# Designing a nanobody against an S4 domain protein

The target is a bacterial RNA-binding S4 domain-containing protein.

Target sequence: MRLDVFLKASGVIKRRSLANELCDRGLVSVNGAKGKAGRVLKEGDIVDVKVGMYKYKLEVLSLPERKVNRLTEENFRILEKSVEKVDG

Starting nanobody, numbered sequentially along the chain: QVQLQESGGGLVQPGGSLRLSCAASGDIDSIDNVGWYRQSPGKQRELVATIRELPFNNHVYSVKGRFTISRENAKNAWYLQMNSLKPEDTGVYYCHAYTIFGESSWGQGTQVTVSS

Predicted complex (target, then binder):
């Protein structure tokens, strides 16, 4: 599963094009390296994503081989979640 | 970039109701979070209510049970329904949007005055 597809199917992002733009802006990393939208994820990969005021650390688990609308807790888990302060 | 315009402010008697509107334009699909903030005289701007737009962990939160934030399914507008208004609710109410890219936008504000 491509990183951009994963970000959409996990529900982190509404649209695949927005996931692509997050990756381009350097707001996504895979195993500590800048996450390219076309990167194929594997079990055990660690995805760090900054979306809006939130930061998530996700662990990739079992991924389906065919396209799905939504991933479940069988497919990934949230390792960390934090909220940044809103600038005024 | 996202542009925001508030409306619906005004003078209302204690116990009354008011519905504020926030219209957004620009890069609306990038909006992650919309919130209403208020600034009372002599005080700092404070969060009133917020709604998260992303599918991942969607939620709605309001600091006061008398206030409800909502979004109209049709379009680019968010609302703050304010009921049982009190004089301490007087202030300027701001709409705020936070994009998925970490960009913040504020409206110009709308005055709410609760007085006899």
């Amino acid at each position: 599963m491509r990183l951009d597809v994963f970000l959409k199917a996990s529900g982190v992002i509404k649209r695949r094009s927005l996931a692509n733009e997050l990756c381009d802006r350097g707001l996504v990393s895979v195993n500590g390296a800048k996450g390219k939208a076309g990167r194929v994820l594997k079990e055990g990969d660690i995805v760090d994503v900054k979306v809006g005021m939130y930061k998530y650390k996700l662990e990739v688990l079992s991924l389906p081989e065919r396209k799905v609308n939504r991933l479940t807790e069988e497919n990934f888990r949230i390792l960390e979640k934090s909220v940044e302060k809103v600038d005024g | 970039q996202v542009q925001l315009q508030e409306s619906g402010g005004g003078l209302v008697q204690p116990g009354g109701s008011l519905r504020l509107s926030c219209a957004a334009s620009g890069d609306i699909d990038s909006i992650d979070n919309v919130g209403w903030y208020r600034q009372s005289p002599g005080k700092q701007r404070e969060l009133v209510a917020t709604i998260r737009e992303l599918p991942f962990n969607n939620h709605v939160y309001s600091v006061k049970g008398r206030f409800t934030i909502s979004r109209e399914n049709a379009k680019n507008a968010w609302y703050l329904q304010m009921n049982s208004l009190k004089p301490e609710d007087t202030g300027v109410y701001y709409c705020h949007a936070y994009t998925i890219f970490g960009e913040s936008s504020w409206g110009q504000g709308t005055q709410v005055t609760v007085s006899s």

All structures and binding effects here come from computation, not from measurement.

## Across the three binding loops

What happens when the starting design, our first baseline, takes D29N, L54K and Y98D? By the model it is far less likely to bind, and its position on the target becomes uncertain. In the baseline, binder Asp29 forms a salt bridge with target Arg15, binder Leu54 lies against target Lys14, and binder Tyr98 covers target Gly52 and Met53. Putting charges on those last two contacts may be costly, but this step cannot separate the changes.

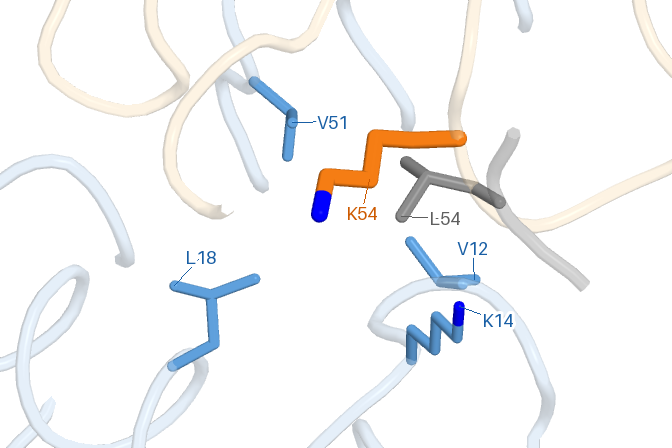
L54K near target Val12, Lys14, Leu18 and Val51, with the old side chain gray, the new one orange and target residues blue. Each close-up shows one of several predicted models, with close polar atoms joined by dashes; a bond that most other predictions lack is treated as absent in the text.

What does F101L do in CDR3? Predicted binding becomes less likely, with no reliable placement. The binder's Phe101 rests on Glu21, Leu22 and Arg25 of a target helix. Leucine is also hydrophobic, so the ring's size or flat face probably matters.

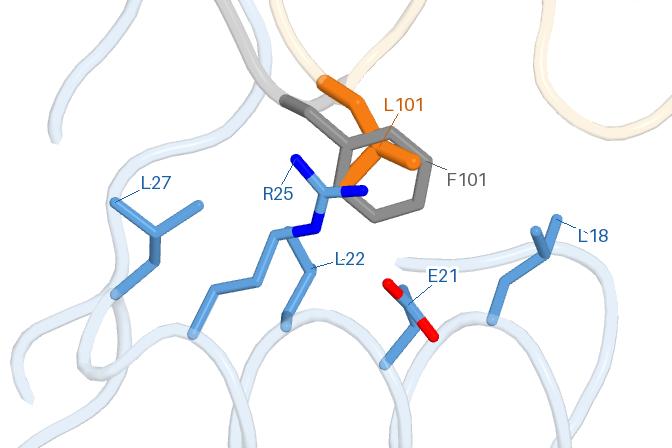
F101L beside target Leu18, Glu21, Leu22, Arg25 and Leu27.

How do L54Y, P55Y and I100V fare together? The model finds this design more likely to bind, and it becomes the baseline. In CDR2, Tyr54 adds target Val12 to the Lys14 contact, while Tyr55 leans on target Gly11 and Arg70, which proline only grazed. In CDR3, Val100 gives up target Leu18 but keeps Ile13, Val51 and a backbone hydrogen bond with Gly52. The broader CDR2 surface may help, though no change is isolated.

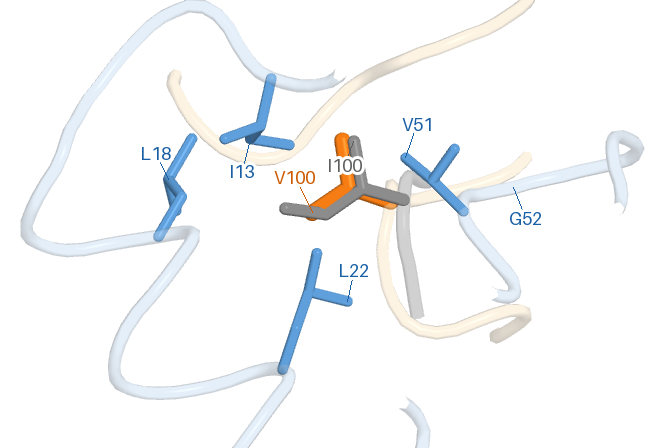
I100V among target Ile13, Leu18, Leu22, Val51 and Gly52.

## CDR2 and the neighbouring loops

What follows from F56W, H59A and V100N? Binding is far less likely in the model, which cannot settle on an arrangement. The binder's Phe56 had nestled among target Gly11, Val12, Tyr56, Phe76 and Ile78, whereas its His59 only brushed target Tyr54. Tryptophan may overfill that hydrophobic pocket, or asparagine may be too polar beside target Ile13 and Val51.

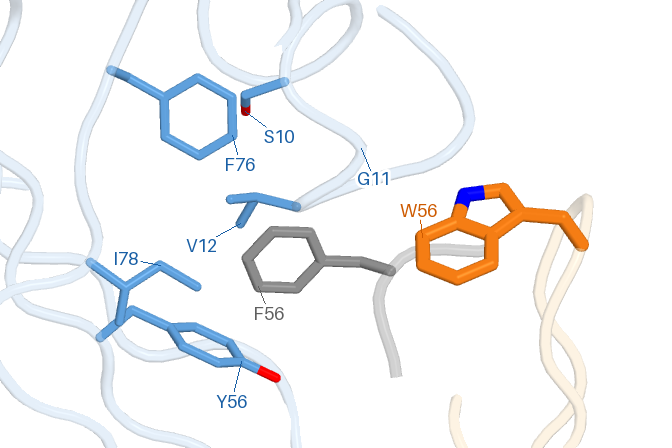
F56W, laid onto the earlier design's pose, with target Gly11, Val12, Tyr56, Phe76 and Ile78.

Where do D32L, E103Q and S104T lead? They give a design less likely to bind, by the model. Binder position 32 in CDR1 moves from target Gly52 to Tyr54, and position 104 makes no steady contact either way. Neutral Gln103 cannot keep the salt bridge to target Arg25, a plausible cost. The binder's Arg52 also switches its hydrogen bond from target Tyr56 to Tyr54.

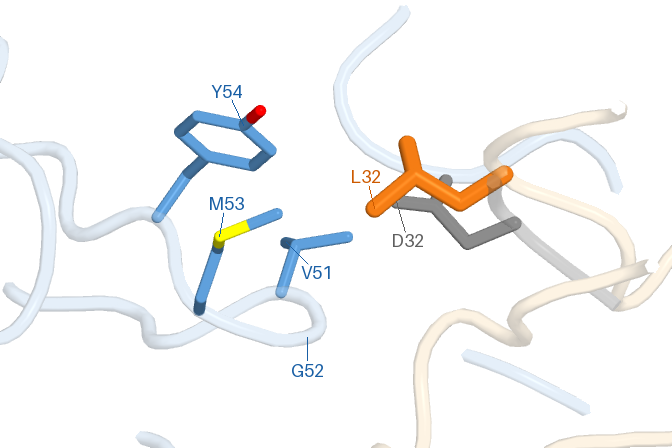
D32L near target Val51, Gly52, Met53 and Tyr54.

What about Y55I alone? The modelled chance of binding is about the same, and the baseline stays. Isoleucine only skims target Arg70, where tyrosine lay against both Arg70 and Gly11. Those ring contacts apparently contribute little.

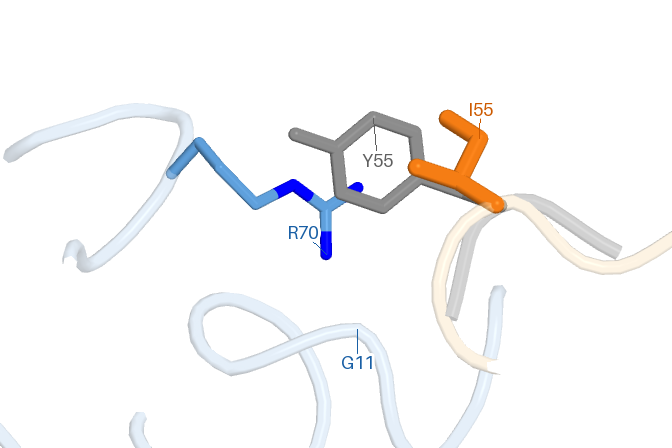
Y55I beside target Gly11 and Arg70.

How does CDR2 respond to R52I, Y54F and N57G? The design is predicted to be far less likely to bind and has no dependable placement. Isoleucine cannot reproduce binder Arg52's hydrogen bond to target Tyr56. Phenylalanine removes a hydroxyl near target Val12 and Lys14, and glycine replaces light contacts with target Tyr54, Tyr56 and Lys81. Lost polar groups or a looser loop could be responsible.

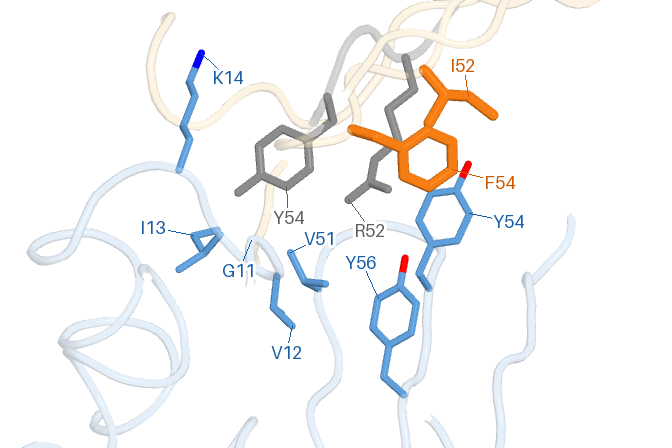
Y54F and R52I, laid onto the earlier design's pose, with target Val12, Lys14, Tyr54 and Tyr56.

What comes of Y55K, F56H and G102V? The model rates binding far less likely and cannot place the nanobody reliably. Lysine brings positive charge toward target Arg70, histidine puts a polar ring at the hydrophobic pocket, and valine adds bulk where glycine grazed target Gly52. Any of these could contribute.

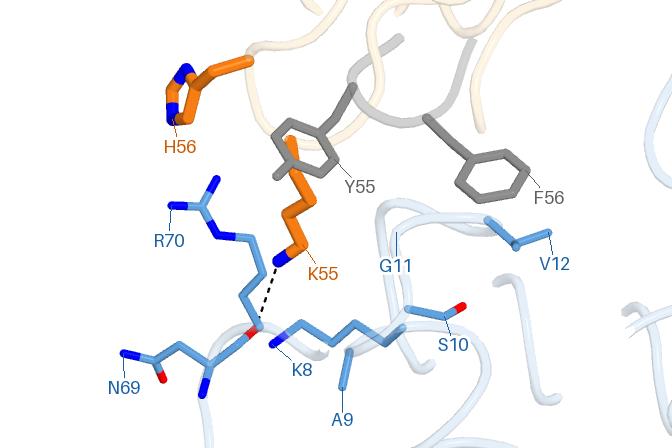
Y55K and F56H near target Ser10, Gly11, Val12 and Arg70.

What is the effect of Y54E? This design is about as likely to bind as the baseline, by the model, and is not carried forward. Glutamate gives up the contacts with target Val12 and Lys14 and only brushes Lys81. Its charge might compensate on this basic surface, but the contacts do not explain the tie.

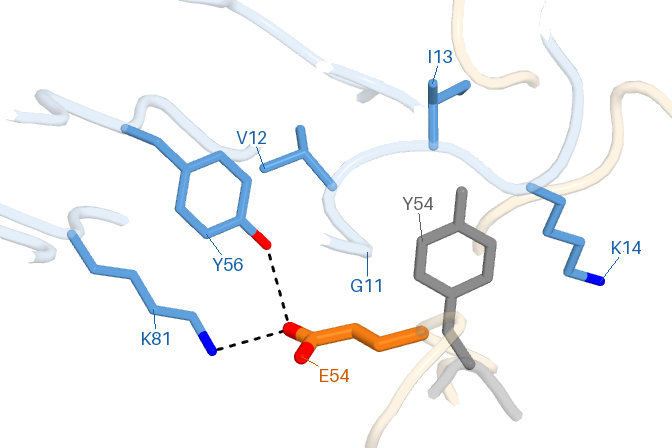
Y54E with target Val12, Ile13, Lys14 and Lys81.

How do D29E, R52Y and F56H compare? Together they make binding less likely in the model. Binder Glu29 forms a salt bridge with target Arg15, which aspartate only grazes in this baseline. Binder Tyr52 keeps contact with target Tyr54 but loses the hydrogen bond to Tyr56. Binder His56 merely skims target Ser10, Gly11 and Phe76, so an underfilled pocket is a reasonable suspect.

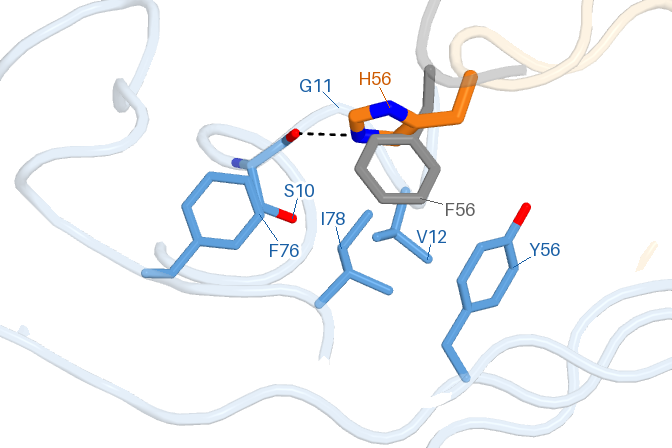
F56H with target Ser10, Gly11, Val12, Tyr56, Phe76 and Ile78.

## The CDR2 turn and the interface rim

What do E53D, Y55G and Y98L bring? The result is far more likely to bind, by the model, and becomes the baseline. Binder Asp53 lightly touches target Lys14, where glutamate had no steady contact. Binder Gly55 leaves target Arg70 and grazes Gly11 and Val12, while binder Leu98 keeps target Met53 and trades Val86 for Gly52.

The binder's Phe56 now reaches target Leu58, and its Asn57 settles against target Tyr54. Glycine may let the turn seat its neighbours better, although the gain belongs to the three changes jointly.

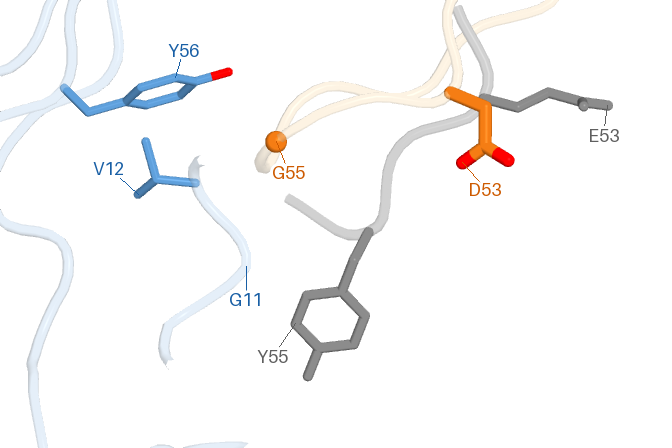
Y55G and E53D, with the old binder laid onto the new pose, near target Gly11, Val12 and Tyr56.

What happens with D32N, R52M and F101Q? Predicted binding is far less likely, and the arrangement is uncertain. The changes neutralize the binder residue beside target Gly52, remove the arginine that bonds to target Tyr56, and take the ring off the target helix. That last loss echoes F101L, but may not be the only cause.

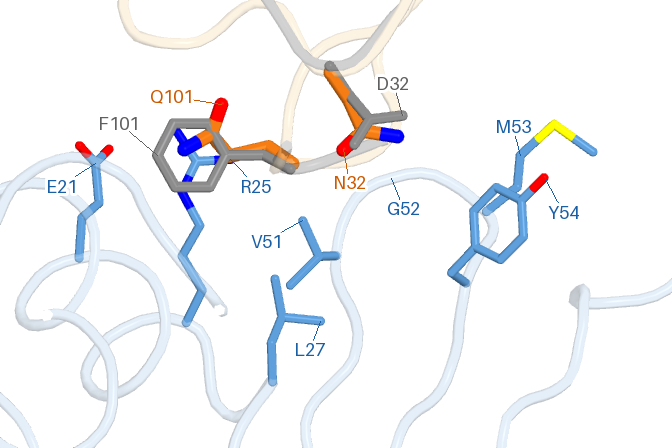
F101Q and D32N, laid onto the earlier design's pose, with target Glu21, Arg25, Gly52 and Met53.

What does the charge reversal D29K do? The model judges it more likely to bind, making it the new baseline. Lysine still lies against target Arg15, but a salt bridge gives way to neighbouring like charges, and binder Phe56 loses target Leu58. These contacts do not explain the gain. They do suggest the salt bridge is dispensable, so its loss is a weak explanation for the first step.

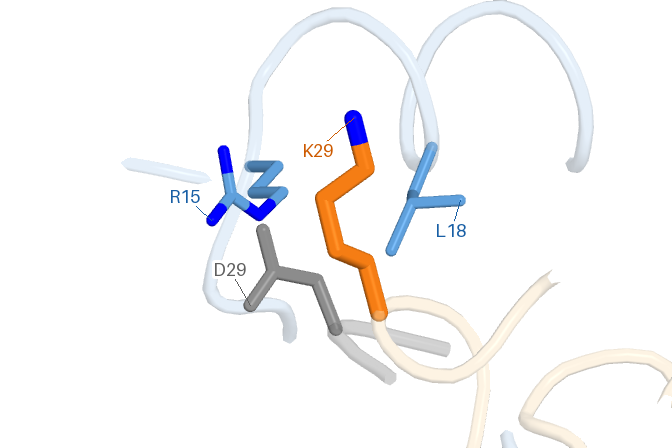
D29K beside target Arg15 and Leu18.

## CDR2 from position 54 to 57

How does G55L fare? Binding becomes less likely, by the model. Leucine reaches target Arg70, and binder Val100 gains target Leu18. However, binder Arg52 loses its hydrogen bond to target Tyr56, and binder Tyr54 loses both target Ile13 and its hydrogen bond to the Lys14 backbone. A side chain here seems to displace more useful neighbours.

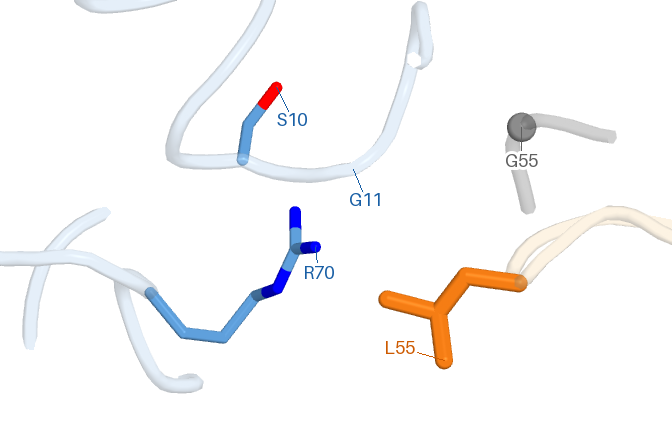
G55L, with the old binder laid onto the new pose, near target Ser10, Gly11 and Arg70.

What about G55D, F56Y and F101K? The model finds binding far less likely and offers no trustworthy placement. Aspartate replaces the turn's glycine, tyrosine brings a hydroxyl to the hydrophobic pocket, and lysine substitutes positive charge for the ring beside target Arg25. Each is a plausible liability.

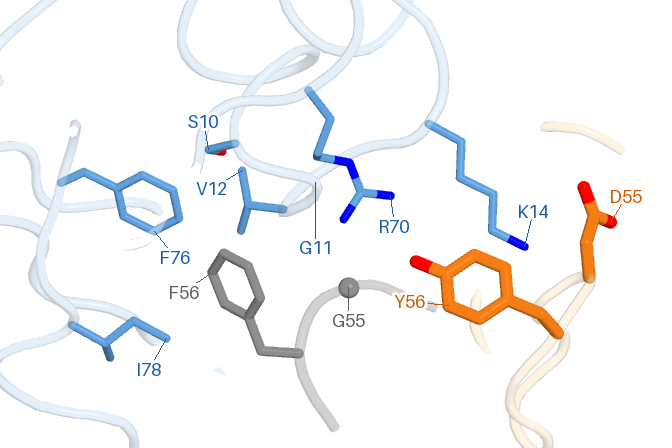
F56Y and G55D, laid onto the earlier design's pose, with target Gly11, Val12, Arg70, Phe76 and Ile78.

What if Y54L, G55P and L98Y restore three starting residues? This design is far less likely to bind in the model. Binder Leu54 still touches target Lys14 but loses the hydrogen bond, Ile13 and Val51. Binder Pro55 only grazes target Gly11 and Arg70, and binder Asn57 comes away from target Tyr54 and Tyr56. Binder Tyr98 adds target Val86, which apparently cannot offset the poorer CDR2 fit.

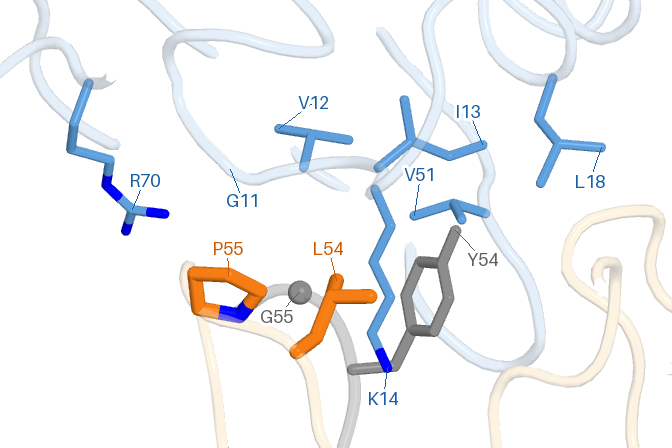
Y54L and G55P near target Gly11, Ile13, Lys14, Val51 and Arg70.

What does N57L do by itself? It leaves the design far less likely to bind, by the model. Leucine still meets target Tyr56, but loses asparagine's hydrogen bond to it and the contact with target Tyr54. The binder's own Tyr54 also slips off target Val51. A small polar side chain probably both anchors and shapes this loop.

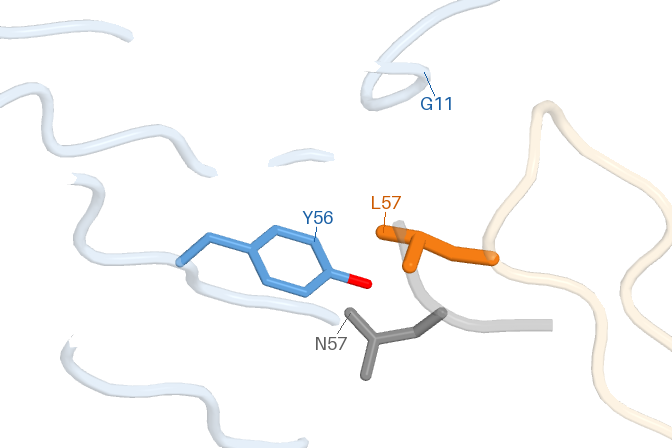
N57L, with the old binder laid onto the new pose, beside target Gly11 and Tyr56.

## The whole interface

The best design is the baseline reached with D29K. It carries D29K, E53D, L54Y, P55G, Y98L and I100V relative to the start, and is far more likely to bind by the model, with a confidently predicted interface.

Final sequence: QVQLQESGGGLVQPGGSLRLSCAASGDIKSIDNVGWYRQSPGKQRELVATIRDYGFNNHVYSVKGRFTISRENAKNAWYLQMNSLKPEDTGVYYCHALTVFGESSWGQGTQVTVSS

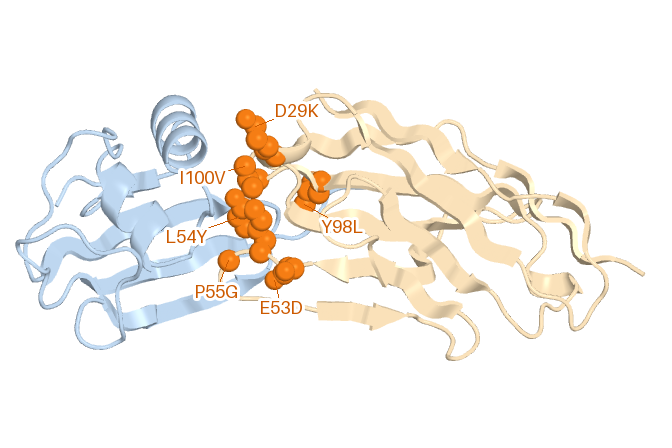
The final complex, with the target pale blue, the binder pale orange and side chains that differ from the start as orange spheres.

The predictions favor two phenylalanines on the binder: Phe56 in the pocket around target Val12, Tyr56, Phe76 and Ile78, and Phe101 on the helix bearing Leu22 and Arg25. Every design replacing either does worse, though only F101L is tested alone. They also favor polar binder residues Arg52 and Asn57 bonding to target Tyr56, with Gly55 in the turn and Tyr54 reaching the target's Lys14 backbone. Glutamate at binder position 54 is tolerated in an earlier baseline.

In CDR3, the favored design has aliphatic Leu98 against target Met53, Val100 against target Ile13 and Val51, and acidic Glu103 paired with target Arg25. Lysine is preferred to aspartate at binder position 29, for reasons the contacts leave open. The predictions argue against bulk at binder position 55, leucine at 57 or 101, and assuming that an extra contact or salt bridge must help.